Target, an ABM domain-containing protein from Actinomycetes: MSEARVRPERFEAFRDFVVSAVRTFPDRHPGLVAHEVLLAPPGTLLYVSRWRSEADLADYAGEHWRDRPVVLPGEDEYLVAPLQVRHFTLTPLN

Starting antibody Fv: VH: QVQLVQSGAEVKKPGASVKVSCKASGYTDRYRAFHWVRQAPGQGLEWMGYIRPSRGDAKYNEKFKGKATMTSDTSASTAYMELSSLRSDDTAVYYCARAIPHLFWYLYWGQGTTVTVSS VL: DIVMTQSPSTLSASVGDRVTITCKASQSIFRFLAWYQQKPGKAPKLLISDASKLESGVPSRFSGSGSGTEFTLTISSLQPDDFATYFCQQYLEIPPTFGQGTKLEIK

Predicted starting complex, target first:
């Protein structure tokens, strides 16, 4: 999970930027199982991704995936603070 | 210092196959894919696909599906690309390259392998 | 596929000149653009990523600008080592695609 603290006046532009970029990820990253963009206007966007394995997540995020966010080109221009990244283990409810 | 060293030049007849190798040295990062890019004489660069050595899975540019087969040997830090049913328009320099984990721009390139297909 | 179109195809210039190469994308690629230098018989060398981020070890006379569909590579004071072919590349979508190249020649 990646959390963006967004400049409020840039929120819709940032949403469009993130959606356009992450829409291509299933074709780039075979281990990506599911992903969502969560919106809390005017200042918060989350990108949540689920990976088949830690190895697939590391193929996406690099060797420092536990503590370094994946940063997109020009993303910082939209943000009031650096991205924060958190990792979770999924427990299905069925 | 990262280096990608490719196998030597090949001269082939139409209908033959060729297998190009690309060995990474200087560091090992099992998370980086090997990409293949071709450059035909007098032409620009074309992305052919990649292979991830940690999983052995490949993604191909649709243009090269059926022409190229990409494999890897993770223990040797080596990627391979086999080209089948060679034609004269397969004559090109074939580069291996390594991208950053999440985006496909290429910091490290092999020296290129020239494949010449002539009768 | 996203088509990348460079201009000019060939550029003649003298040492000390300021030169500008343009790259246009067929649709918005935001800042997902890289620039490469290639000399005869050599592999491409990455100069710039993220449209304007200068790669380590690349001389500061190189700069990139632009976002969306139009981008420029600028060499502020041309040096003998800079005569080469330059390519742009988008990496927003698969397949990643390259411009046709700009050959920078000595005048």
């Amino acid at each position: 999970m990646s959390e963006a603290r967004v400049r409020p006046e840039r929120f819709e532009a940032f949403r469009d930027f993130v959606v356009s970029a992450v829409r291509t990820f299933p074709d780039r990253h075979p281990g990506l199982v599911a992903h969502e963009v969560l919106l809390a206007p005017p200042g918060t966007l989350l990108y949540v991704s689920r990976w088949r394995s830690e190895a697939d997540l590391a193929d996406y995020a690099g060797e420092h995936w536990r503590d370094r966010p994946v940063v997109l080109p020009g993303e910082d221009e939209y943000l009031v603070a650096p991205l924060q990244v958190r990792h979770f283990t999924l427990t299905p409810l069925n | 210092q990262v280096q990608l060293v490719q196998s030597g030049a090949e001269v082939k007849k139409p209908g033959a196959s060729v297998k190009v190798s690309c060995k990474a040295s200087g560091y090992t990062d099992r998370y980086r894919a090997f990409h293949w890019v071709r450059q035909a004489p007098g032409q620009g660069l074309e992305w052919m696909g990649y292979i991830r050595p940690s999983r052995g899975d490949a993604k191909y540019n649709e243009k090269f599906k059926g022409k190229a087969t990409m494999t890897s040997d993770t223990s040797a830090s080596t990627a391979y690309m086999e080209l089948s049913s060679l034609r004269s328009d397969d004559t090109a320099v074939y580069y291996c390259a390594r991208a950053i984990p999440h985006l496909f721009w290429y910091l490290y390139w092999g020296q290129g392998t020239t494949v010449t297909v002539s009768s | 596929d996203i088509v990348m179109t460079q201009s000019p195809s060939t550029l003649s210039a003298s040492v000390g000149d300021r030169v500008t190469i343009t790259c246009k994308a067929s649709q918005s690629i935001f800042r997902f653009l890289a620039w490469y230098q290639q000399k005869p018989g050599k592999a491409p060398k990455l100069l710039i990523s993220d449209a304007s981020k200068l790669e380590s070890g690349v001389p500061s006379r190189f700069s990139g600008s632009g976002s969306g569909t139009e981008f420029t590579l600028t060499i502020s004071s041309l040096q003998p080592d800079d005569f080469a072919t330059y390519f742009c590349q988008q990496y927003l979508e698969i397949p990643p695609t390259f411009g046709q190249g700009t050959k920078l020649e000595i005048k």

The site combined a hydrophobic patch (F17, A21, V70, L72, P73) with charged residues, including D27, R28, D56, D59 and E77. The VL loops and CDR-H3 covered the patch and R28, while CDR-H2 formed salt bridges. Binder residues are marked VH or VL, unmarked residues belong to the target, and each chain is numbered sequentially. All interfaces were modelled and all binding effects predicted from them, with nothing measured. Each trial mutated the best design so far, called the parent.

## Trial 1: VH D57V and VL L92Q

VH D57 formed a salt bridge with target R52, while VL L92 touched A21 and hydrogen-bonded through its backbone to T24 and R28. The predicted verdict on VH D57V with VL L92Q was reduced binding. No reliable pose emerged, so contacts could not explain the loss or assign it to either mutation.

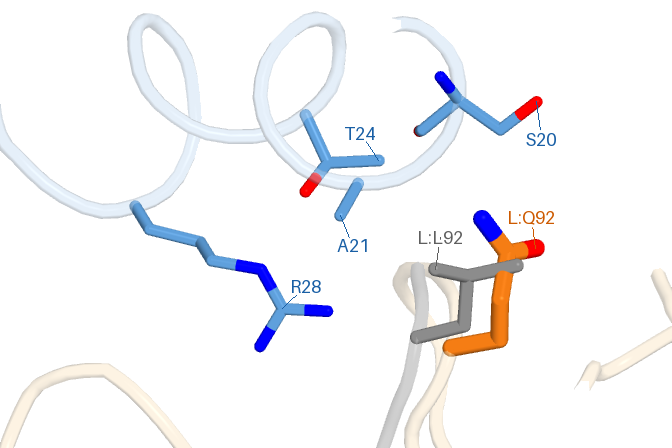
VL L92Q near S20, A21, T24 and R28, with the old side chain gray, the new one orange and target residues blue. In every panel, a dashed line is a polar contact in that particular model; only those that persist from model to model count as bonds in the text.

## Trial 2: VH L103F

VH L103F enlarged a CDR-H3 leucine that rested against P73. The prediction was enhanced binding, and this variant became the parent. The phenylalanine reached V70 and L72 as well as P73, and neighbouring VH H102 gained a hydrogen bond to the Y60 backbone. Fuller coverage of the hydrophobic loop probably outweighed losses elsewhere, including the salt bridge from VH K59 to D27.

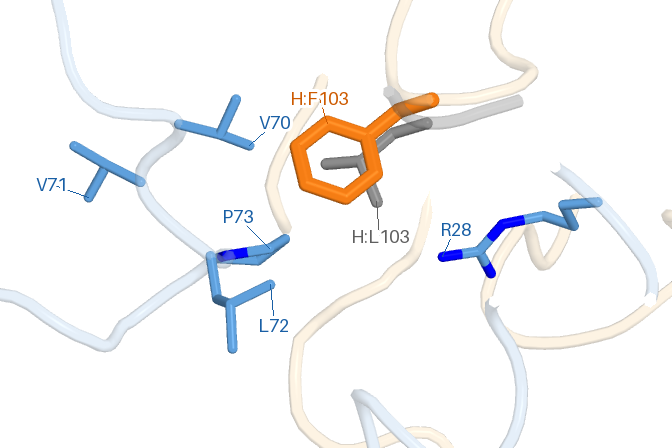
VH L103F beside V70, L72 and P73.

## Trial 3: VH Y31H

VH Y31H changed a CDR-H1 tyrosine that had no consistent target contact. Modelled engagement fell relative to the parent. The histidine only grazed D59, leaving the cause unclear.

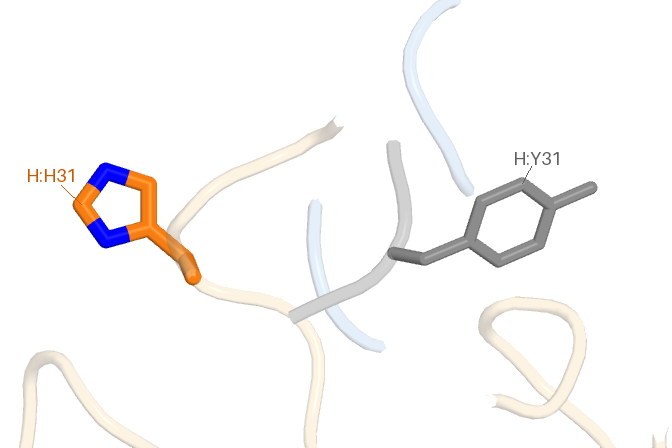
VH Y31H, with the old binder overlaid on the new pose and no target residue near enough to draw.

## Trial 4: VL R31Y

VL R31, in CDR-L1, touched P73 and formed a salt bridge with E77. Carrying VL R31Y, the binder was expected to attach less firmly. The tyrosine met P73 and G74 and hydrogen-bonded to E77, but this neutral bond was probably a poor substitute for the charge pair.

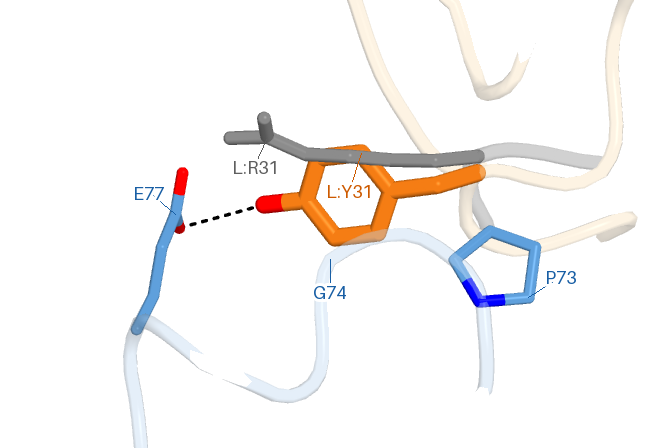
VL R31Y beside P73, G74 and E77.

## Trial 5: VH K59R and VL D50F

VH K59 in CDR-H2 brushed D27, and VL D50 in CDR-L2 lay against P73. With VH K59R and VL D50F, predicted binding strength shrank. The arginine formed a salt bridge with D27, and the phenylalanine reached F17, P73, G74 and Y78. However, the pose shifted and VH R52 lost its bridges to D56 and D59, which may have cost more than the new contacts supplied.

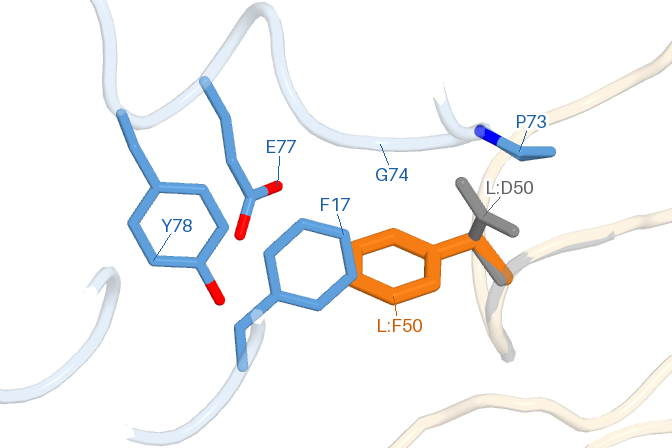
VL D50F near F17, P73, G74 and Y78, with the old binder overlaid on the new pose.

## Trial 6: VL R31K and VL I94L

VL R31 contacted P73 and E77, and VL I94 in CDR-L3 touched R28. The variant with VL R31K and VL I94L was predicted to bind more strongly and became the parent. The lysine preserved the P73 contact and E77 salt bridge, the leucine touched D27 as well as R28, and VH K59 regained its bridge to D27. A better fit around D27 may have helped, though neither mutation was tested alone.

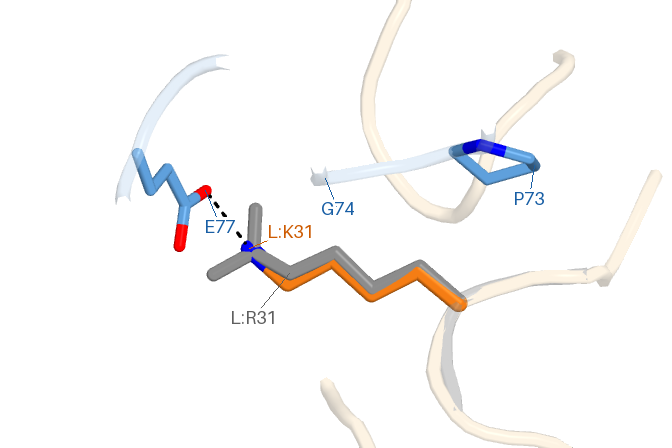
VL R31K beside P73, G74 and E77.

## Trial 7: VH D29G and VL Y91R

VH D29 in CDR-H1 sat near the similarly charged E63, and VL Y91 in CDR-L3 leaned on P73. The computed verdict on VH D29G with VL Y91R was greatly reduced binding. The glycine made no lasting contact, while the arginine kept P73 and gained a backbone hydrogen bond to R28. Repulsion between the two arginines was a plausible cause, but VH Y31 also lost its contacts with A58 and D59, and either mutation could have contributed.

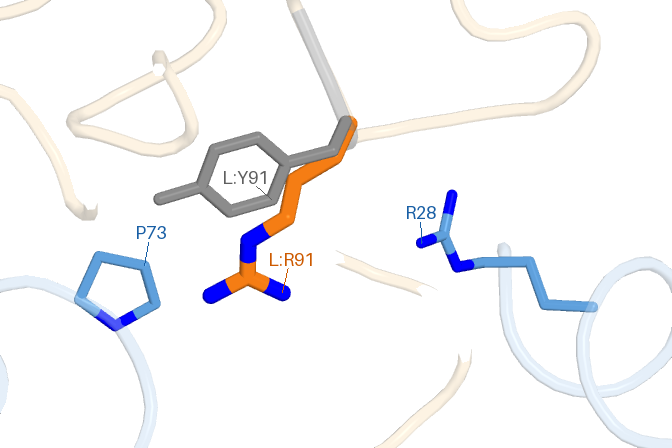
VL Y91R beside R28 and P73.

## Trial 8: VL F32Y

VL F32Y added a hydroxyl to a CDR-L1 ring nestled against A21, L72 and P73. The prediction was weaker binding. The tyrosine lost L72, suggesting that a polar tip fitted this hydrophobic spot poorly.

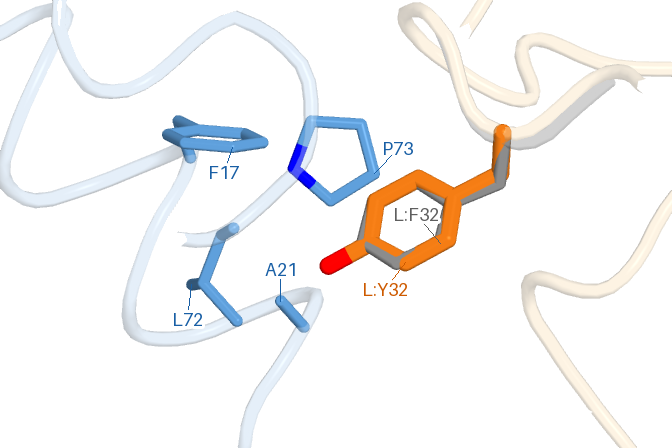
VL F32Y among F17, A21, L72 and P73.

## Trial 9: VH Y31H and VL K31G

In this parent, VH Y31 touched A58 and D59, while VL K31 held P73 and E77. VH Y31H with VL K31G left modelled engagement far below the parent's. The histidine had no stable contact, and the glycine gave up the salt bridge and only skimmed P73. Both losses probably mattered, in unknown proportions.

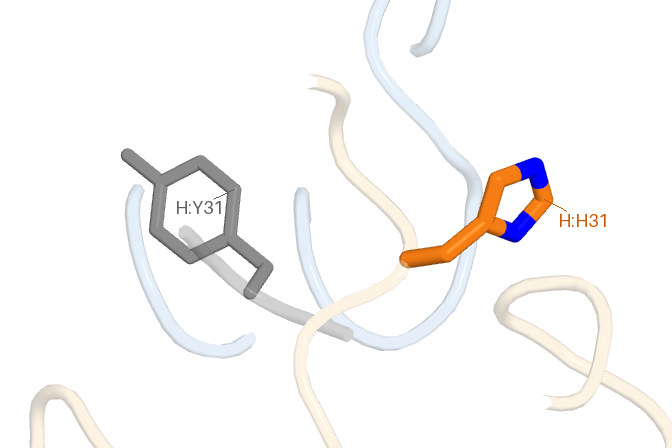
VH Y31H, with the old binder superimposed on the new pose and no target residue within drawing range.

## Trial 10: VL L94Y

VL L94 lay against D27 and R28. Carrying VL L94Y, the binder was expected to attach much less firmly. The tyrosine touched the same residues, so the contacts did not explain the drop, although the ring may have been too bulky.

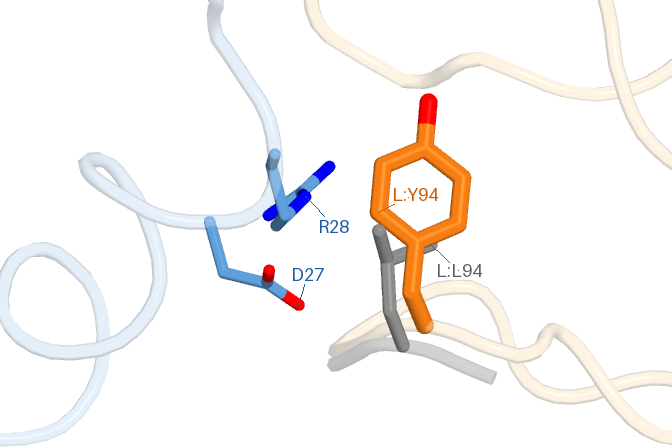
VL L94Y beside D27 and R28.

## Trial 11: VH R52Y and VL K31V

VH R52 in CDR-H2 touched P30 and bridged to D56 and D59, despite lying near target R52. VL K31 touched P73 and paired with E77. With VH R52Y and VL K31V, computed binding strength declined. The tyrosine contacted P30 and D59 and hydrogen-bonded to the R28 backbone, while the valine kept only P73. Losing salt bridges at both positions was the likely cost.

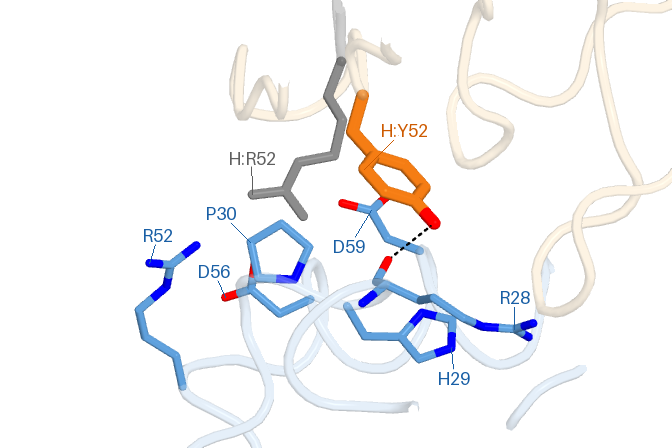
VH R52Y near target R28, P30, R52, D56 and D59.

## Trial 12: VL L92E

VL L92 in CDR-L3 rested on T24, with backbone hydrogen bonds to T24 and R28. The VL L92E variant was predicted to bind far less strongly. It had no dependable pose to inspect, like the earlier variant with glutamine here, hinting that polar side chains suited this position poorly.

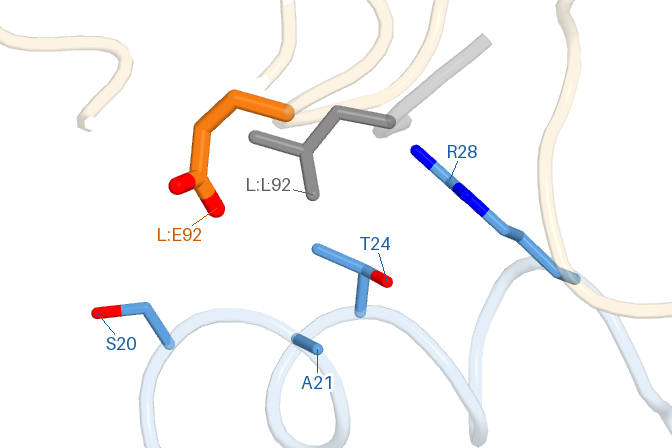
VL L92E near S20, A21, T24 and R28.

## Trial 13: VH D29E and VL L94F

VH D29 lay near E63, and VL L94 touched D27 and R28. The predicted verdict on VH D29E with VL L94F was reduced binding. The glutamate remained near the like charge, the phenylalanine kept the leucine's partners, and VH Y27 lost its hydrogen bond to E63. A ring at VL 94 may again have fitted poorly, but its effect was not isolated.

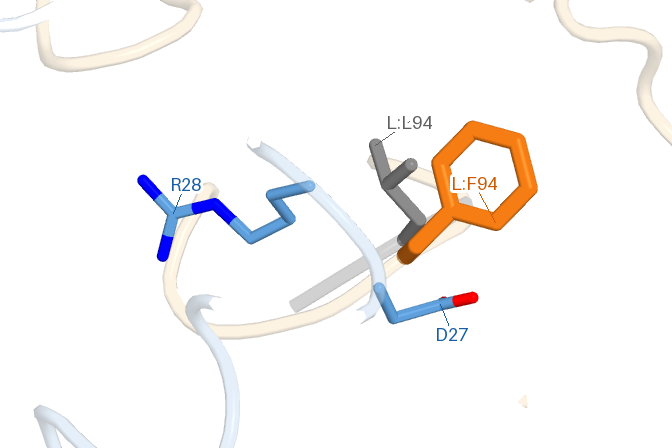
VL L94F beside D27 and R28.

## Trial 14: VH H102K

VH H102K replaced a CDR-H3 histidine that contacted Y60 and V70 and hydrogen-bonded to the Y60 backbone. The prediction was diminished binding. The lysine kept V70 and bonded to the V71 backbone but let go of Y60, and VH K59 lost its bridge to D27. The compact histidine ring probably anchored the loop better than a flexible lysine.

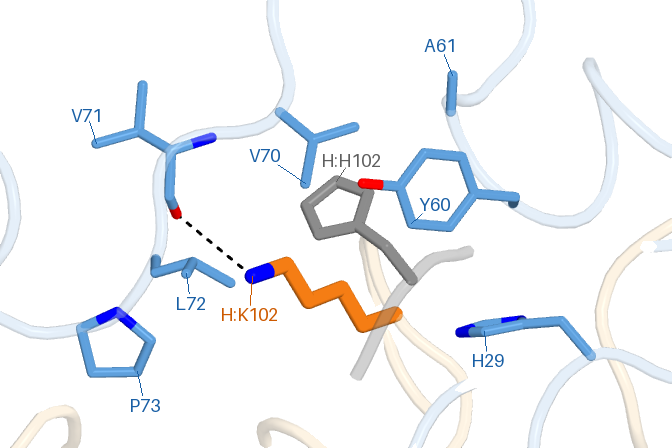
VH H102K near Y60, V70 and V71.

## Trial 15: VH Y27N and VL Y91L

VH Y27 in CDR-H1 touched and hydrogen-bonded to E63, while VL Y91 rested on P73. VH Y27N with VL Y91L lowered modelled engagement relative to the parent. The asparagine lost E63, and the leucine lost P73 despite gaining a backbone hydrogen bond to R28. Either shorter side chain may have lacked the necessary reach.

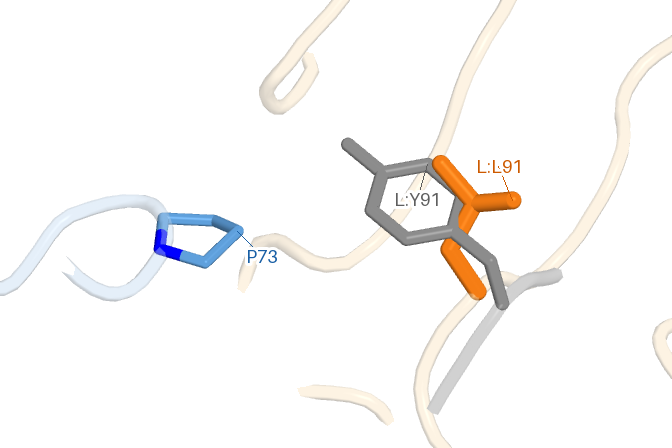
VL Y91L beside P73.

## Trial 16: VL L92F and VL P96D

In CDR-L3, VL L92 contacted T24 and R28, whereas VL P96 had no regular target partner. With VL L92F and VL P96D, predicted binding strength grew, and both mutations were kept. The phenylalanine spread across S20, A21 and T24, the aspartate formed a salt bridge with R28, and VL Y91 regained its backbone hydrogen bond to R28. Broader helix coverage and charge pairing could each have helped, but were not tested separately.

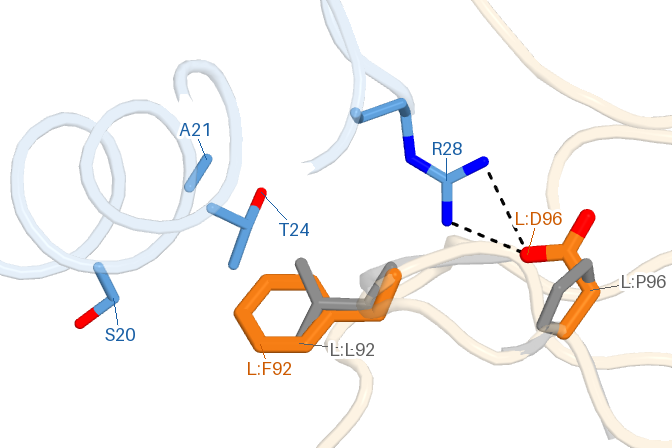
VL L92F and VL P96D near S20, A21, T24 and R28.

## Trial 17: VL F32L

VL F32 now touched F17, A21, L72 and P73. Carrying VL F32L, the binder was expected to attach far less firmly. The leucine retained only P73, probably because it was too small to span the patch.

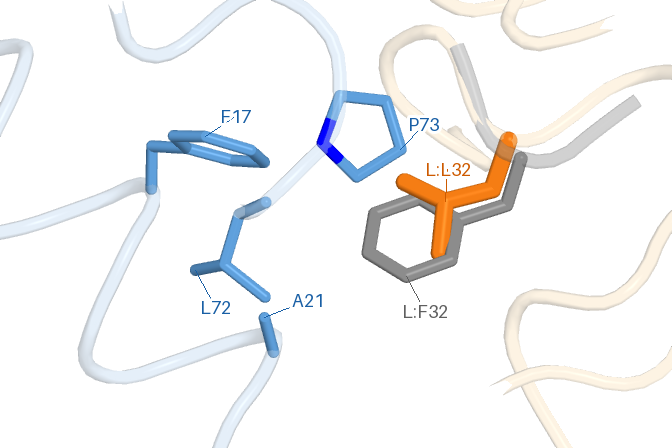
VL F32L among F17, A21, L72 and P73.

## The final design

The best design came from trial 16 and carried VH L103F with VL R31K, VL L92F, VL I94L and VL P96D. Its interface was modelled with confidence, and its predicted binding was far better than the starting design's.

Final sequence: VH: QVQLVQSGAEVKKPGASVKVSCKASGYTDRYRAFHWVRQAPGQGLEWMGYIRPSRGDAKYNEKFKGKATMTSDTSASTAYMELSSLRSDDTAVYYCARAIPHFFWYLYWGQGTTVTVSS VL: DIVMTQSPSTLSASVGDRVTITCKASQSIFKFLAWYQQKPGKAPKLLISDASKLESGVPSRFSGSGSGTEFTLTISSLQPDDFATYFCQQYFELPDTFGQGTKLEIK

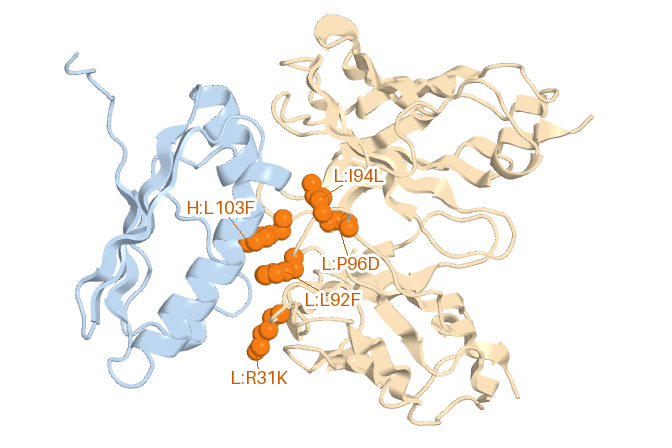
The whole final complex, with the target pale blue, the binder pale orange and side chains changed from the start as orange spheres.

## What this target wants

The predictions favored phenylalanine over the hydrophobic patch, where it beat leucine at VH 103 and both leucine and tyrosine at VL 32. Phenylalanine also suited VL 92 when paired with an aspartate at VL 96 facing R28. Histidine was preferred to lysine at VH 102, beside Y60, and the best design placed leucine at VL 94, against D27 and R28.

Around this core, the predictions favored complementary charges, most clearly a positive side chain at VL 31 facing E77. Keeping VH R52 opposite D56 and D59, and tyrosines at VH 27 and VL 91, was supported only by paired mutations, while tyrosine at VH 31 beat histidine directly. The predictions argued against aromatic rings at VL 94, polar side chains at VL 92 and, more tentatively, a positive charge beside R28. Extra contacts did not by themselves improve predicted binding, particularly when they displaced the salt bridges to E77, D56 or D59.